Mutating a nanobody against a Saccharibacteria protein

The target is a succinylglutamate desuccinylase/aspartoacylase catalytic domain-containing protein from unclassified Candidatus Saccharibacteria, possibly a single domain of it: MRIKKIYVIACLHGDEPFGLKVLAHLRQVGDERIIRQVGHPEALAKRKEFLEANLNRSFGPDAPPSKEARIAKHILRDIKAHQPDLIIDIHTAECAVGKSAIICQINRQCLDIVKRLGMDYVFENVPTISRQNLVGQNPDKSIILEFGRGLRSDQLALGVARKIADLLTDEPAPKVKLKVYSKTRCIGNNEAAGIKLENYVFNKKLGGYPYLVGKNTYTEYAGFLAQKEERL

The starting binder is a 120-residue nanobody (VHH): QWQLVESGGGLVQAGGSLRLSCTASGFTISNYILGWYRQTAGNEREWVALIIIDGDAYYADSVKGRFTISRDNAKNTVYLQMNSLKPEDTAVYYCTAEDADEFYPESEYWGQGTPVTVSS

Backbone model:
Amino acid sequence: MRIKKIYVIACLHGDEPFGLKVLAHLRQVGDERIIRQVGHPEALAKRKEFLEANLNRSFGPDAPPSKEARIAKHILRDIKAHQPDLIIDIHTAECAVGKSAIICQINRQCLDIVKRLGMDYVFENVPTISRQNLVGQNPDKSIILEFGRGLRSDQLALGVARKIADLLTDEPAPKVKLKVYSKTRCIGNNEAAGIKLENYVFNKKLGGYPYLVGKNTYTEYAGFLAQKEERL
Amino acid sequence: QWQLVESGGGLVQAGGSLRLSCTASGFTISNYILGWYRQTAGNEREWVALIIIDGDAYYADSVKGRFTISRDNAKNTVYLQMNSLKPEDTAVYYCTAEDADEFYPESEYWGQGTPVTVSS
């Protein structure tokens, strides 16, 4: 599929400012086909994940009323007005996940985009979370980029910005294989009690590969689990 | 020594305008997220406006369409143009600067504040 307009959003959580460097470099590229947005500017100003509710759980039609539910509706209207071919949502994690992408539909088109962006890992969006987060609202054309602890340099941000801009060219995907994690669910906090979890490392007690596990990732979950790993 | 110094506050009648300035010394603002907050007695500071590194600006709902934040990196200064002022805009206004590369509470800078009074 030819990509002619890209919507890049950062800081759906106000405590993840790295994406601002990517947006700044995209501004220097100066291509009007790249739309740049900050998701939650008040939370960013306050350096908080959110104010009333997690914005990236407030996108579904059944979201309870909150500041974040209103912001989510505004973001969706803005996306609809711009009609992008691709939506990129930039996050960071306080745990060691490296350069990973979260997608809803594991297909050749999405995997080729992830390869062109230089990510190393793909995690399938958890089905129950898909109803609630931004990427799940446009599942055929949305990608979360998730950068783990220690991946916050300006050099990385410049590289990411250049790779995003390069998606507007008709270049083939690199001939590499990704580690792809699918058949996903949340890990409950009680379920994780007493278990040492390591991202991407098979855990026999849970029967799968943990993702986004570690200190200060979530309050309602210990992280996510994939039952299947492939090289695609 | 790092400093942010606000100026331009004062007394103004409702419907009037003021322009606040905030000049940094000891660091350059070019890689910083800049903002304005305001505070009334007995209340927490309320976010007013934010301008990110790329120059895009964001506003609280209560001030959208009336206030404009801008930055002049060459003068090391951030501004808040306040138009159509209302009595409820009466507050002490503070500017802030945050380094987008560091994510700790102590990495932000705050000014001393400049009082604004809007008379009815």
């Amino acid at each position: 599929m030819r990509i002619k307009k890209i919507y890049v959003i950062a800081c759906l959580h106000g405590d993840e400012p790295f994406g601002l460097k990517v947006l700044a470099h995209l501004r220097q590229v100066g291509d009007e086909r790249i739309i740049r947005q900050v998701g939650h500017p008040e939370a960013l100003a306050k350096r908080k994940e959110f104010l009333e509710a997690n914005l990236n759980r407030s996108f579904g039609p059944d979201a309870p009323p909150s500041k974040e539910a209103r912001i989510a509706k505004h973001i969706l209207r803005d996306i609809k007005a711009h009609q992008p071919d691709l939506i990129i949502d930039i996050h960071t994690a306080e745990c060691a996940v490296g350069k990973s992408a979260i997608i809803c539909q594991i297909n050749r088109q999405c995997l080729d985009i992830v390869k062109r962006l230089g990510m190393d890992y793909v995690f399938e969006n958890v089905p129950t979370i898909s109803r609630q987060n931004l990427v799940g609202q446009n599942p055929d054309k949305s990608i979360i980029l998730e950068f783990g602890r220690g991946l916050r340099s300006d050099q990385l941000a410049l590289g990411v910005a250049r790779k995003i801009a390069d998606l507007l060219t008709d270049e083939p995907a690199p001939k590499v294989k990704l580690k792809v994690y699918s058949k996903t669910r949340c890990i409950g906090n009680n379920e994780a009690a007493g278990i040492k979890l390591e991202n991407y490392v098979f855990n026999k007690k849970l029967g799968g590969y943990p993702y986004l596990v570690g200190k200060n990732t979530y309050t309602e979950y210990a992280g996510f689990l994939a039952q299947k790993e492939e090289r695609l | 020594q790092w400093q942010l110094v606000e100026s331009g506050g004062g007394l103004v009648q409702a419907g009037g305008s003021l322009r606040l300035s905030c000049t940094a010394s000891g660091f350059t603002i070019s890689n910083y997220i800049l903002g304005w907050y305001r505070q009334t007695a007995g209340n927490e500071r309320e976010w007013v406006a934010l301008i990110i590194i790329d120059g895009d600006a964001y506003y609280a709902d209560s001030v959208k369409g009336r206030f404009t934040i801008s930055r002049d990196n060459a003068k090391n200064t951030v501004y808040l143009q306040m138009n159509s002022l209302k009595p409820e805009d009466t507050a002490v206004y503070y500017c802030t600067a945050e380094d987008a590369d560091e994510f700790y509470p102590e990495s932000e800078y705050w000014g001393q504040g400049t009082p604004v009074t809007v008379s009815s």

The site on the target is largely helical, with nonpolar residues (Leu20, Ala24, Val38, Pro41, Leu44, Ala45) set among basic ones (Lys21, Arg27, Arg36, Lys46, Arg47). The nanobody meets it with its three CDR loops and framework residues Tyr37 and Trp47. Numbering runs sequentially along each chain and follows no antibody scheme.

All structures are computer models, and every effect on binding is predicted from them rather than measured. Each variant is made from the current lead, the best design so far.

1. Q: What does F103K do in CDR3? A: It is predicted to destabilize the complex. Binder Phe103 rests against target Asp15, Pro17 and Arg47, whereas the lysine variant cannot be placed reliably. A positive charge near target Arg47 may be unwelcome. The starting design remains the current lead.

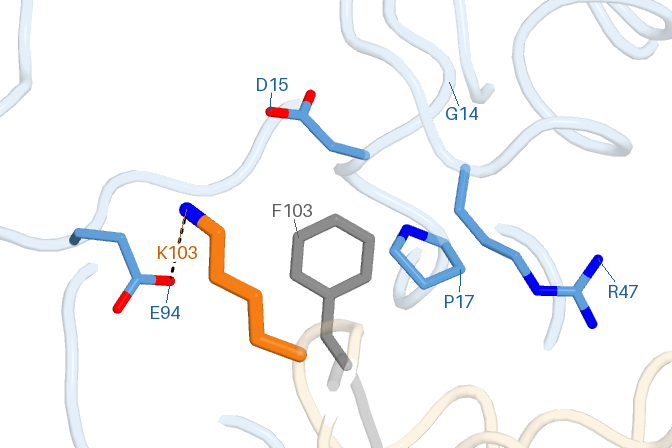
F103K beside target Asp15, Pro17 and Arg47, with the old side chain in gray, the new one in orange and target residues in blue. The close-ups each come from a single predicted structure, whose polar contacts are dashed; the text goes by what most predictions agree on, which may be fewer bonds.

2. Q: How does D56K+F103M fare? A: Predicted affinity is about unchanged, and neither mutation is kept. In CDR2, Asp56 forms a salt bridge with target Arg36, while Lys56 only grazes target Arg36 and Gln37. Binder Met103 holds none of the phenylalanine's contacts. A new salt bridge from binder Asp61 to target Arg70 may offset these losses.

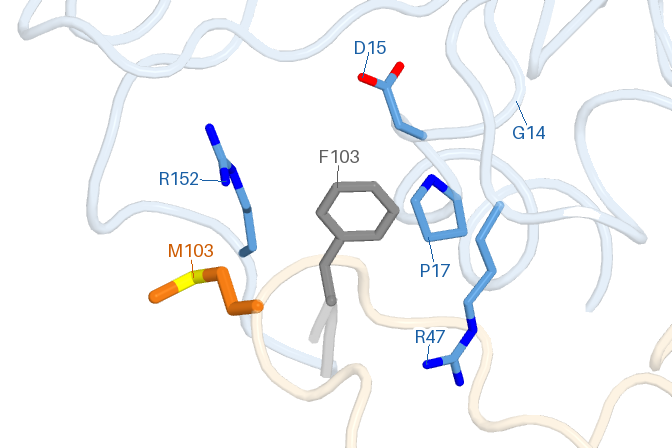
F103M with target Asp15, Pro17, Arg47 and Arg152.

3. Q: What follows from I53F in CDR2? A: The variant ranks about level with the current lead, so Ile53 stays. The ring keeps the contact with target Ala24 and trades target Lys21 for Leu20. Binder Leu50 loses target Ala45, and binder Asp54 loses target Ala24 and its salt bridge to Arg36, without an evident net cost.

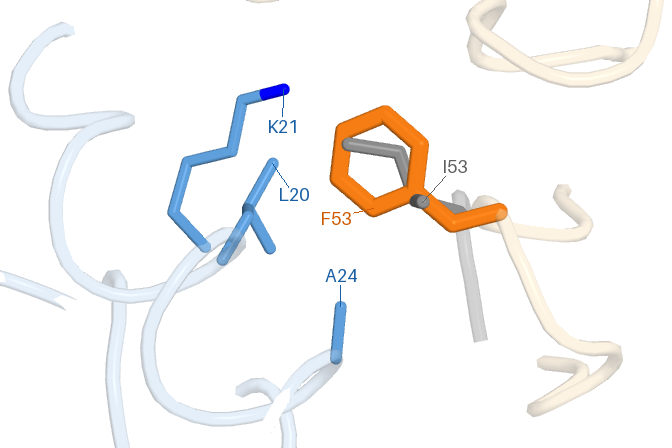
I53F with target Leu20, Lys21 and Ala24.

4. Q: What happens when E98D shortens an acidic side chain in CDR3? A: Predicted affinity rises. Binder Glu98 simply lies against target Arg47, while Asp98 also forms a salt bridge with it. The charge is the same, so the shorter side chain probably positions its carboxylate better. E98D is carried forward.

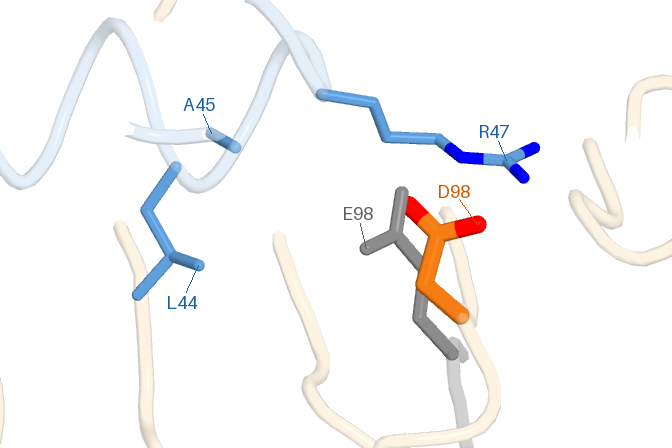
E98D with target Leu44, Ala45 and Arg47.

5. Q: How does F103Y, which adds a hydroxyl, compare? A: The prediction hardly moves, and Phe103 is retained. In the current lead it touches target Asp15, Pro17, Leu44 and Arg47, but the tyrosine finds no lasting partner. Binder Asp54 also loses packing on target Arg27 and its bridge to Arg36. Binder Asp99 gains a backbone hydrogen bond to target Arg47 as binder Ser107 loses its own bond there, and binder Glu102 reaches target Pro17, near the like-charged target Glu94. These shifts may roughly cancel.

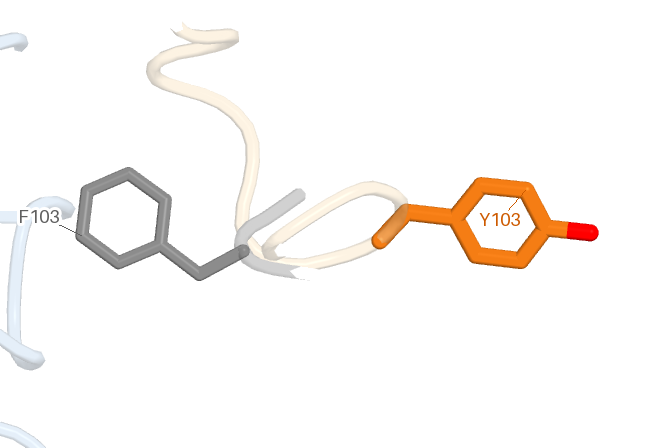
F103Y, with the old binder laid onto the new pose and no target residue near enough to draw.

6. Q: What is the effect of E108L in CDR3? A: The variant is a better predicted binder and becomes the current lead. By now binder Glu108 leans on target Arg47 without its original salt bridge, and Leu108 only brushes that residue. Binder Asp101 gains packing against target Lys21, while binder Asp98 loses packing against target Arg47. These contacts do not clearly explain the gain.

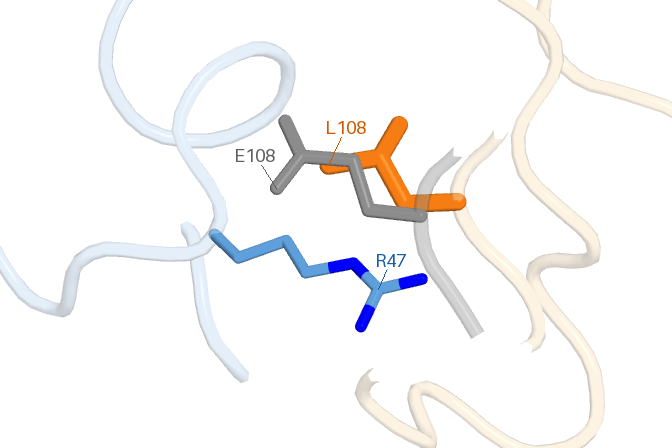
E108L with target Arg47.

7. Q: What does D54Y+A100I do across CDR2 and CDR3? A: The pair is predicted to stabilize the complex, and both mutations are kept. Binder Tyr54 still lies against target Ala24 and Arg27, but lacks the aspartate's backbone hydrogen bond to Arg27 and salt bridge to Arg36. Binder Ile100 settles on target Leu20, which the alanine scarcely reaches, and binder Asp101 loses its packing on target Lys21. The added nonpolar contact may help, but neither mutation is tested alone.

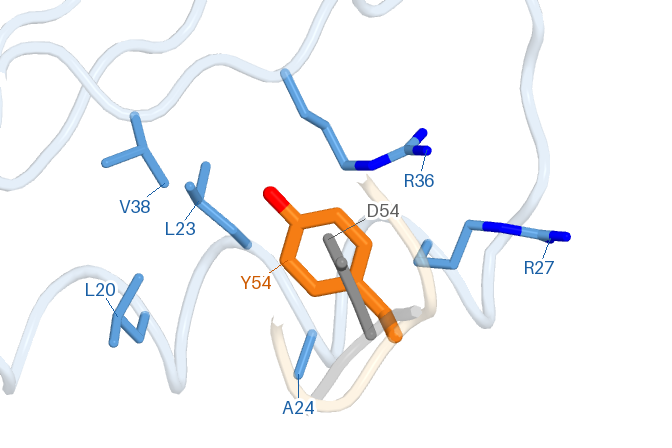
D54Y with target Ala24, Arg27 and Arg36.

8. Q: How does I52T fare in CDR2? A: It ranks about the same and is not adopted. Binder Ile52 now only skims target Leu20, and threonine is similarly marginal against target Leu20 and Val38. Such light contact may be why a smaller, polar residue is tolerated.

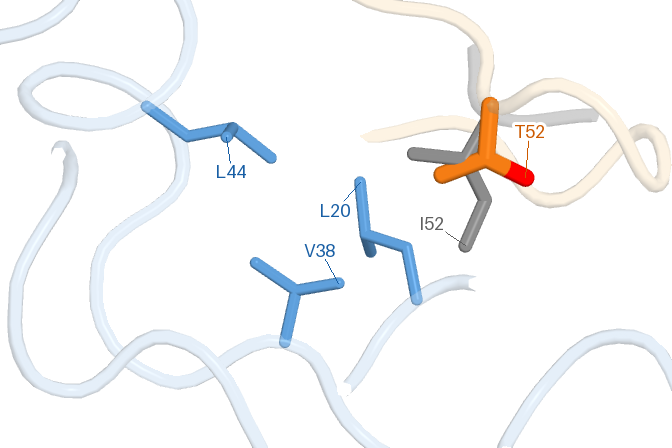
I52T with target Leu20, Val38 and Leu44.

9. Q: What comes of Y58R in CDR2? A: Predicted affinity falls sharply, so Tyr58 stays. The tyrosine covers target Val38 and Pro41 and hydrogen-bonds to the Val38 backbone. Arginine touches both residues too, but bonds instead to target Gln37 and the Arg36 backbone. A rigid ring probably suits this nonpolar patch better than a flexible cation close to target Arg36.

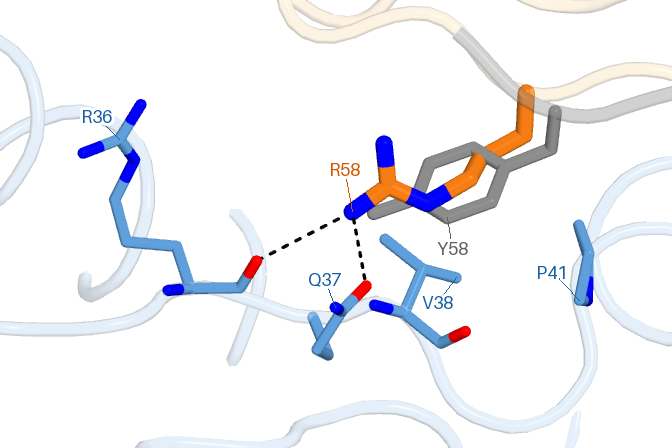
Y58R with target Arg36, Gln37, Val38 and Pro41.

10. Q: How does Y32F+Y54D+E102D+F103Y compare? A: It comes out ahead in the prediction, and all four mutations are carried forward. In CDR1, neither Tyr32 nor Phe32 holds a contact. Restored binder Asp54 regains its backbone hydrogen bond to target Arg27 and salt bridge to Arg36. Binder Asp102 makes a backbone hydrogen bond to target Arg47, which the glutamate only grazes. Binder Tyr103 leaves the phenylalanine's site at target Pro17, Leu44 and Arg47 to lie against target Arg152 and bond to its backbone. Nearby, binder Asp98 and Asp99 gain contacts with target Arg47, binder Ser107 loses its bond there, binder Tyr104 switches from target Arg47 to Glu94, and binder Ile100 leaves target Leu20. No single mutation can take the credit.

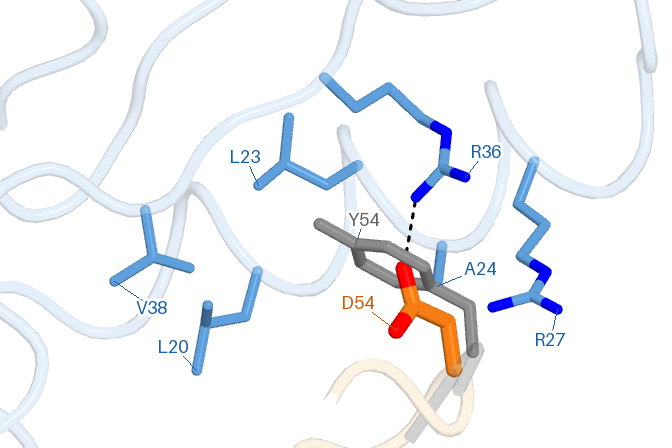
Y54D with target Ala24, Arg27 and Arg36.

11. Q: What does L50D do in CDR2? A: The variant ranks far worse and is dropped. Binder Leu50 sits on target Pro41, Leu44 and Ala45, and with aspartate no dependable binding pose emerges. The likely cause is the cost of burying a charge against nonpolar residues, even within a basic site.

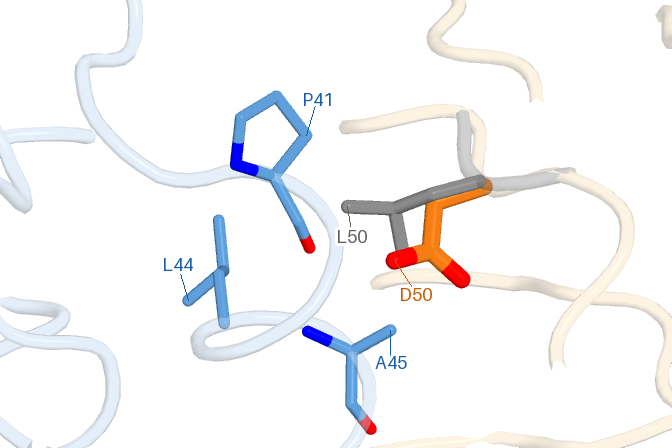
L50D laid onto the earlier design's pose, with target Pro41, Leu44 and Ala45.

12. Q: What happens when D54Q replaces an acid with an amide? A: The variant is a poorer predicted binder, so Asp54 stays. Glutamine preserves the contacts with target Ala24 and Arg27 but exchanges the Arg36 salt bridge for a hydrogen bond to target Gln28. Binder Ile53 loses target Ala24, and binder Tyr103 moves from target Arg152 to Asp15, while binder Ile100 and Tyr104 regain target Leu20 and Arg47, respectively. The missing bridge may contribute, though the earlier Tyr54 variant ranks better than its parent without it.

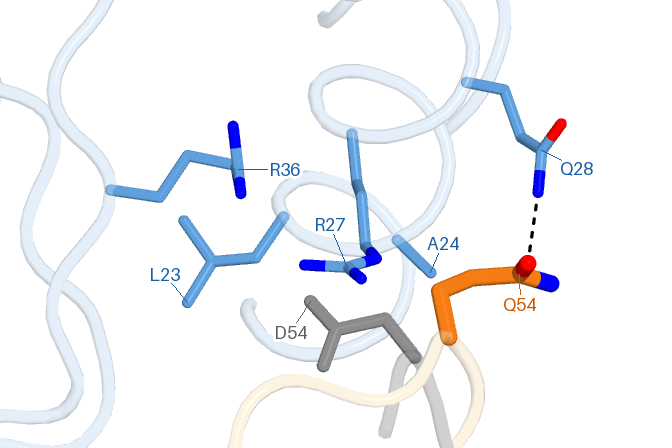
D54Q with target Ala24, Arg27, Gln28 and Arg36.

13. Q: How does L50N+D56I+Y103R+L108N fare? A: It comes out far behind in the prediction and is discarded. In the current lead, Leu50 covers the nonpolar patch, Asp56 pairs with target Arg27 and Arg36, Tyr103 holds target Arg152, and Leu108 skims target Ala45 and Arg47. The variant's placement is too uncertain to assign new contacts. A polar residue at binder position 50 is a plausible cause, given L50D, but the effects cannot be separated.

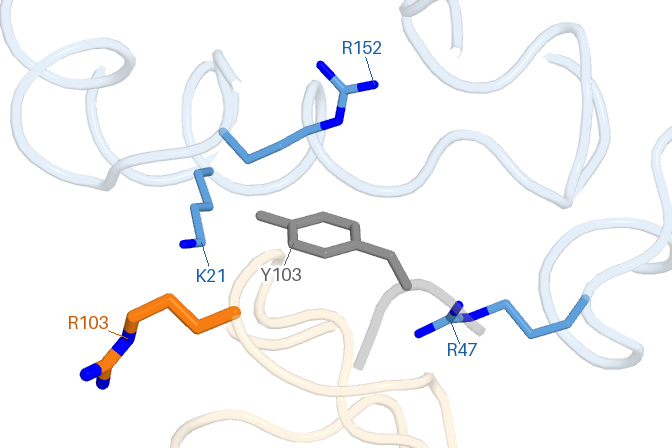
Y103R laid onto the earlier design's pose, with target Lys21, Arg47 and Arg152.

14. Q: What is the effect of L50W+D54W? A: It is predicted to destabilize the complex greatly, and the current lead stands. Binder Leu50 fits against target Pro41, Leu44 and Ala45, and binder Asp54 against target Ala24, Arg27 and Arg36. With two tryptophans, no trustworthy arrangement is found. Excess bulk at either position could be responsible.

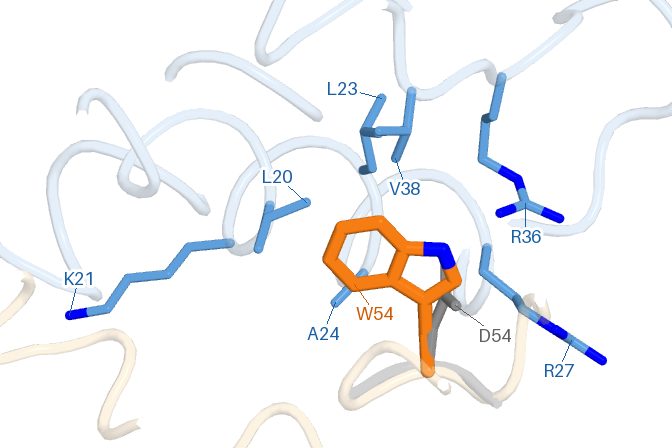
D54W laid onto the earlier design's pose, with target Ala24, Arg27 and Arg36.

The best design overall is variant 10, which carries Y32F+E98D+A100I+E102D+F103Y+E108L relative to the start. It is a far better predicted binder than the starting design, and its interface is modelled with confidence.

Its sequence is: QWQLVESGGGLVQAGGSLRLSCTASGFTISNFILGWYRQTAGNEREWVALIIIDGDAYYADSVKGRFTISRDNAKNTVYLQMNSLKPEDTAVYYCTADDIDDYYPESLYWGQGTPVTVSS

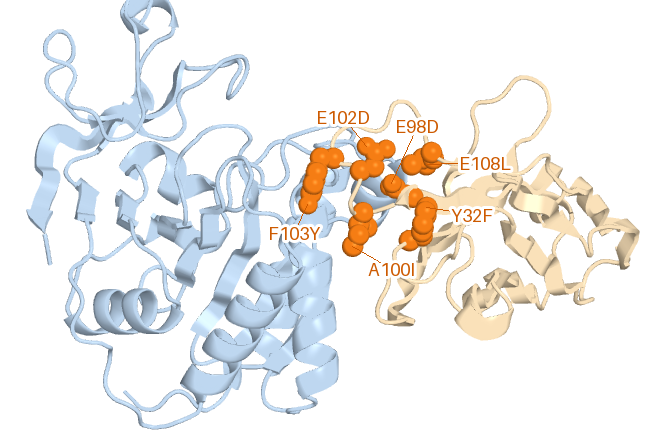
The whole final complex, with the target in pale blue, the binder in pale orange and side chains that differ from the start as orange spheres.

The predictions favor a binder with a close-fitting nonpolar center. Binder Trp47, Leu50 and Tyr58 cover the target surface formed by Val38, Pro41, Leu44 and Ala45, with a medium-sized hydrophobic side chain preferred at position 50 and the aromatic tyrosine at 58. Binder Ile33 adds contact with target Leu20 and Leu44, and binder Ile100 with target Pro17 and Lys21.

Around that center, the predictions favor short acidic side chains facing the target's basic residues: binder Asp54 and Asp56 at target Arg27 and Arg36, binder Asp101 at target Lys21, and binder Asp98, whose benefit is seen in isolation, at target Arg47. Binder position 108 does better with leucine than glutamate, while position 52 accepts threonine, 53 phenylalanine and 103 tyrosine. The changes to avoid are an acid at binder position 50, arginine at 58, glutamine at 54 and lysine at 103, and probably any polar or very bulky replacement for Leu50.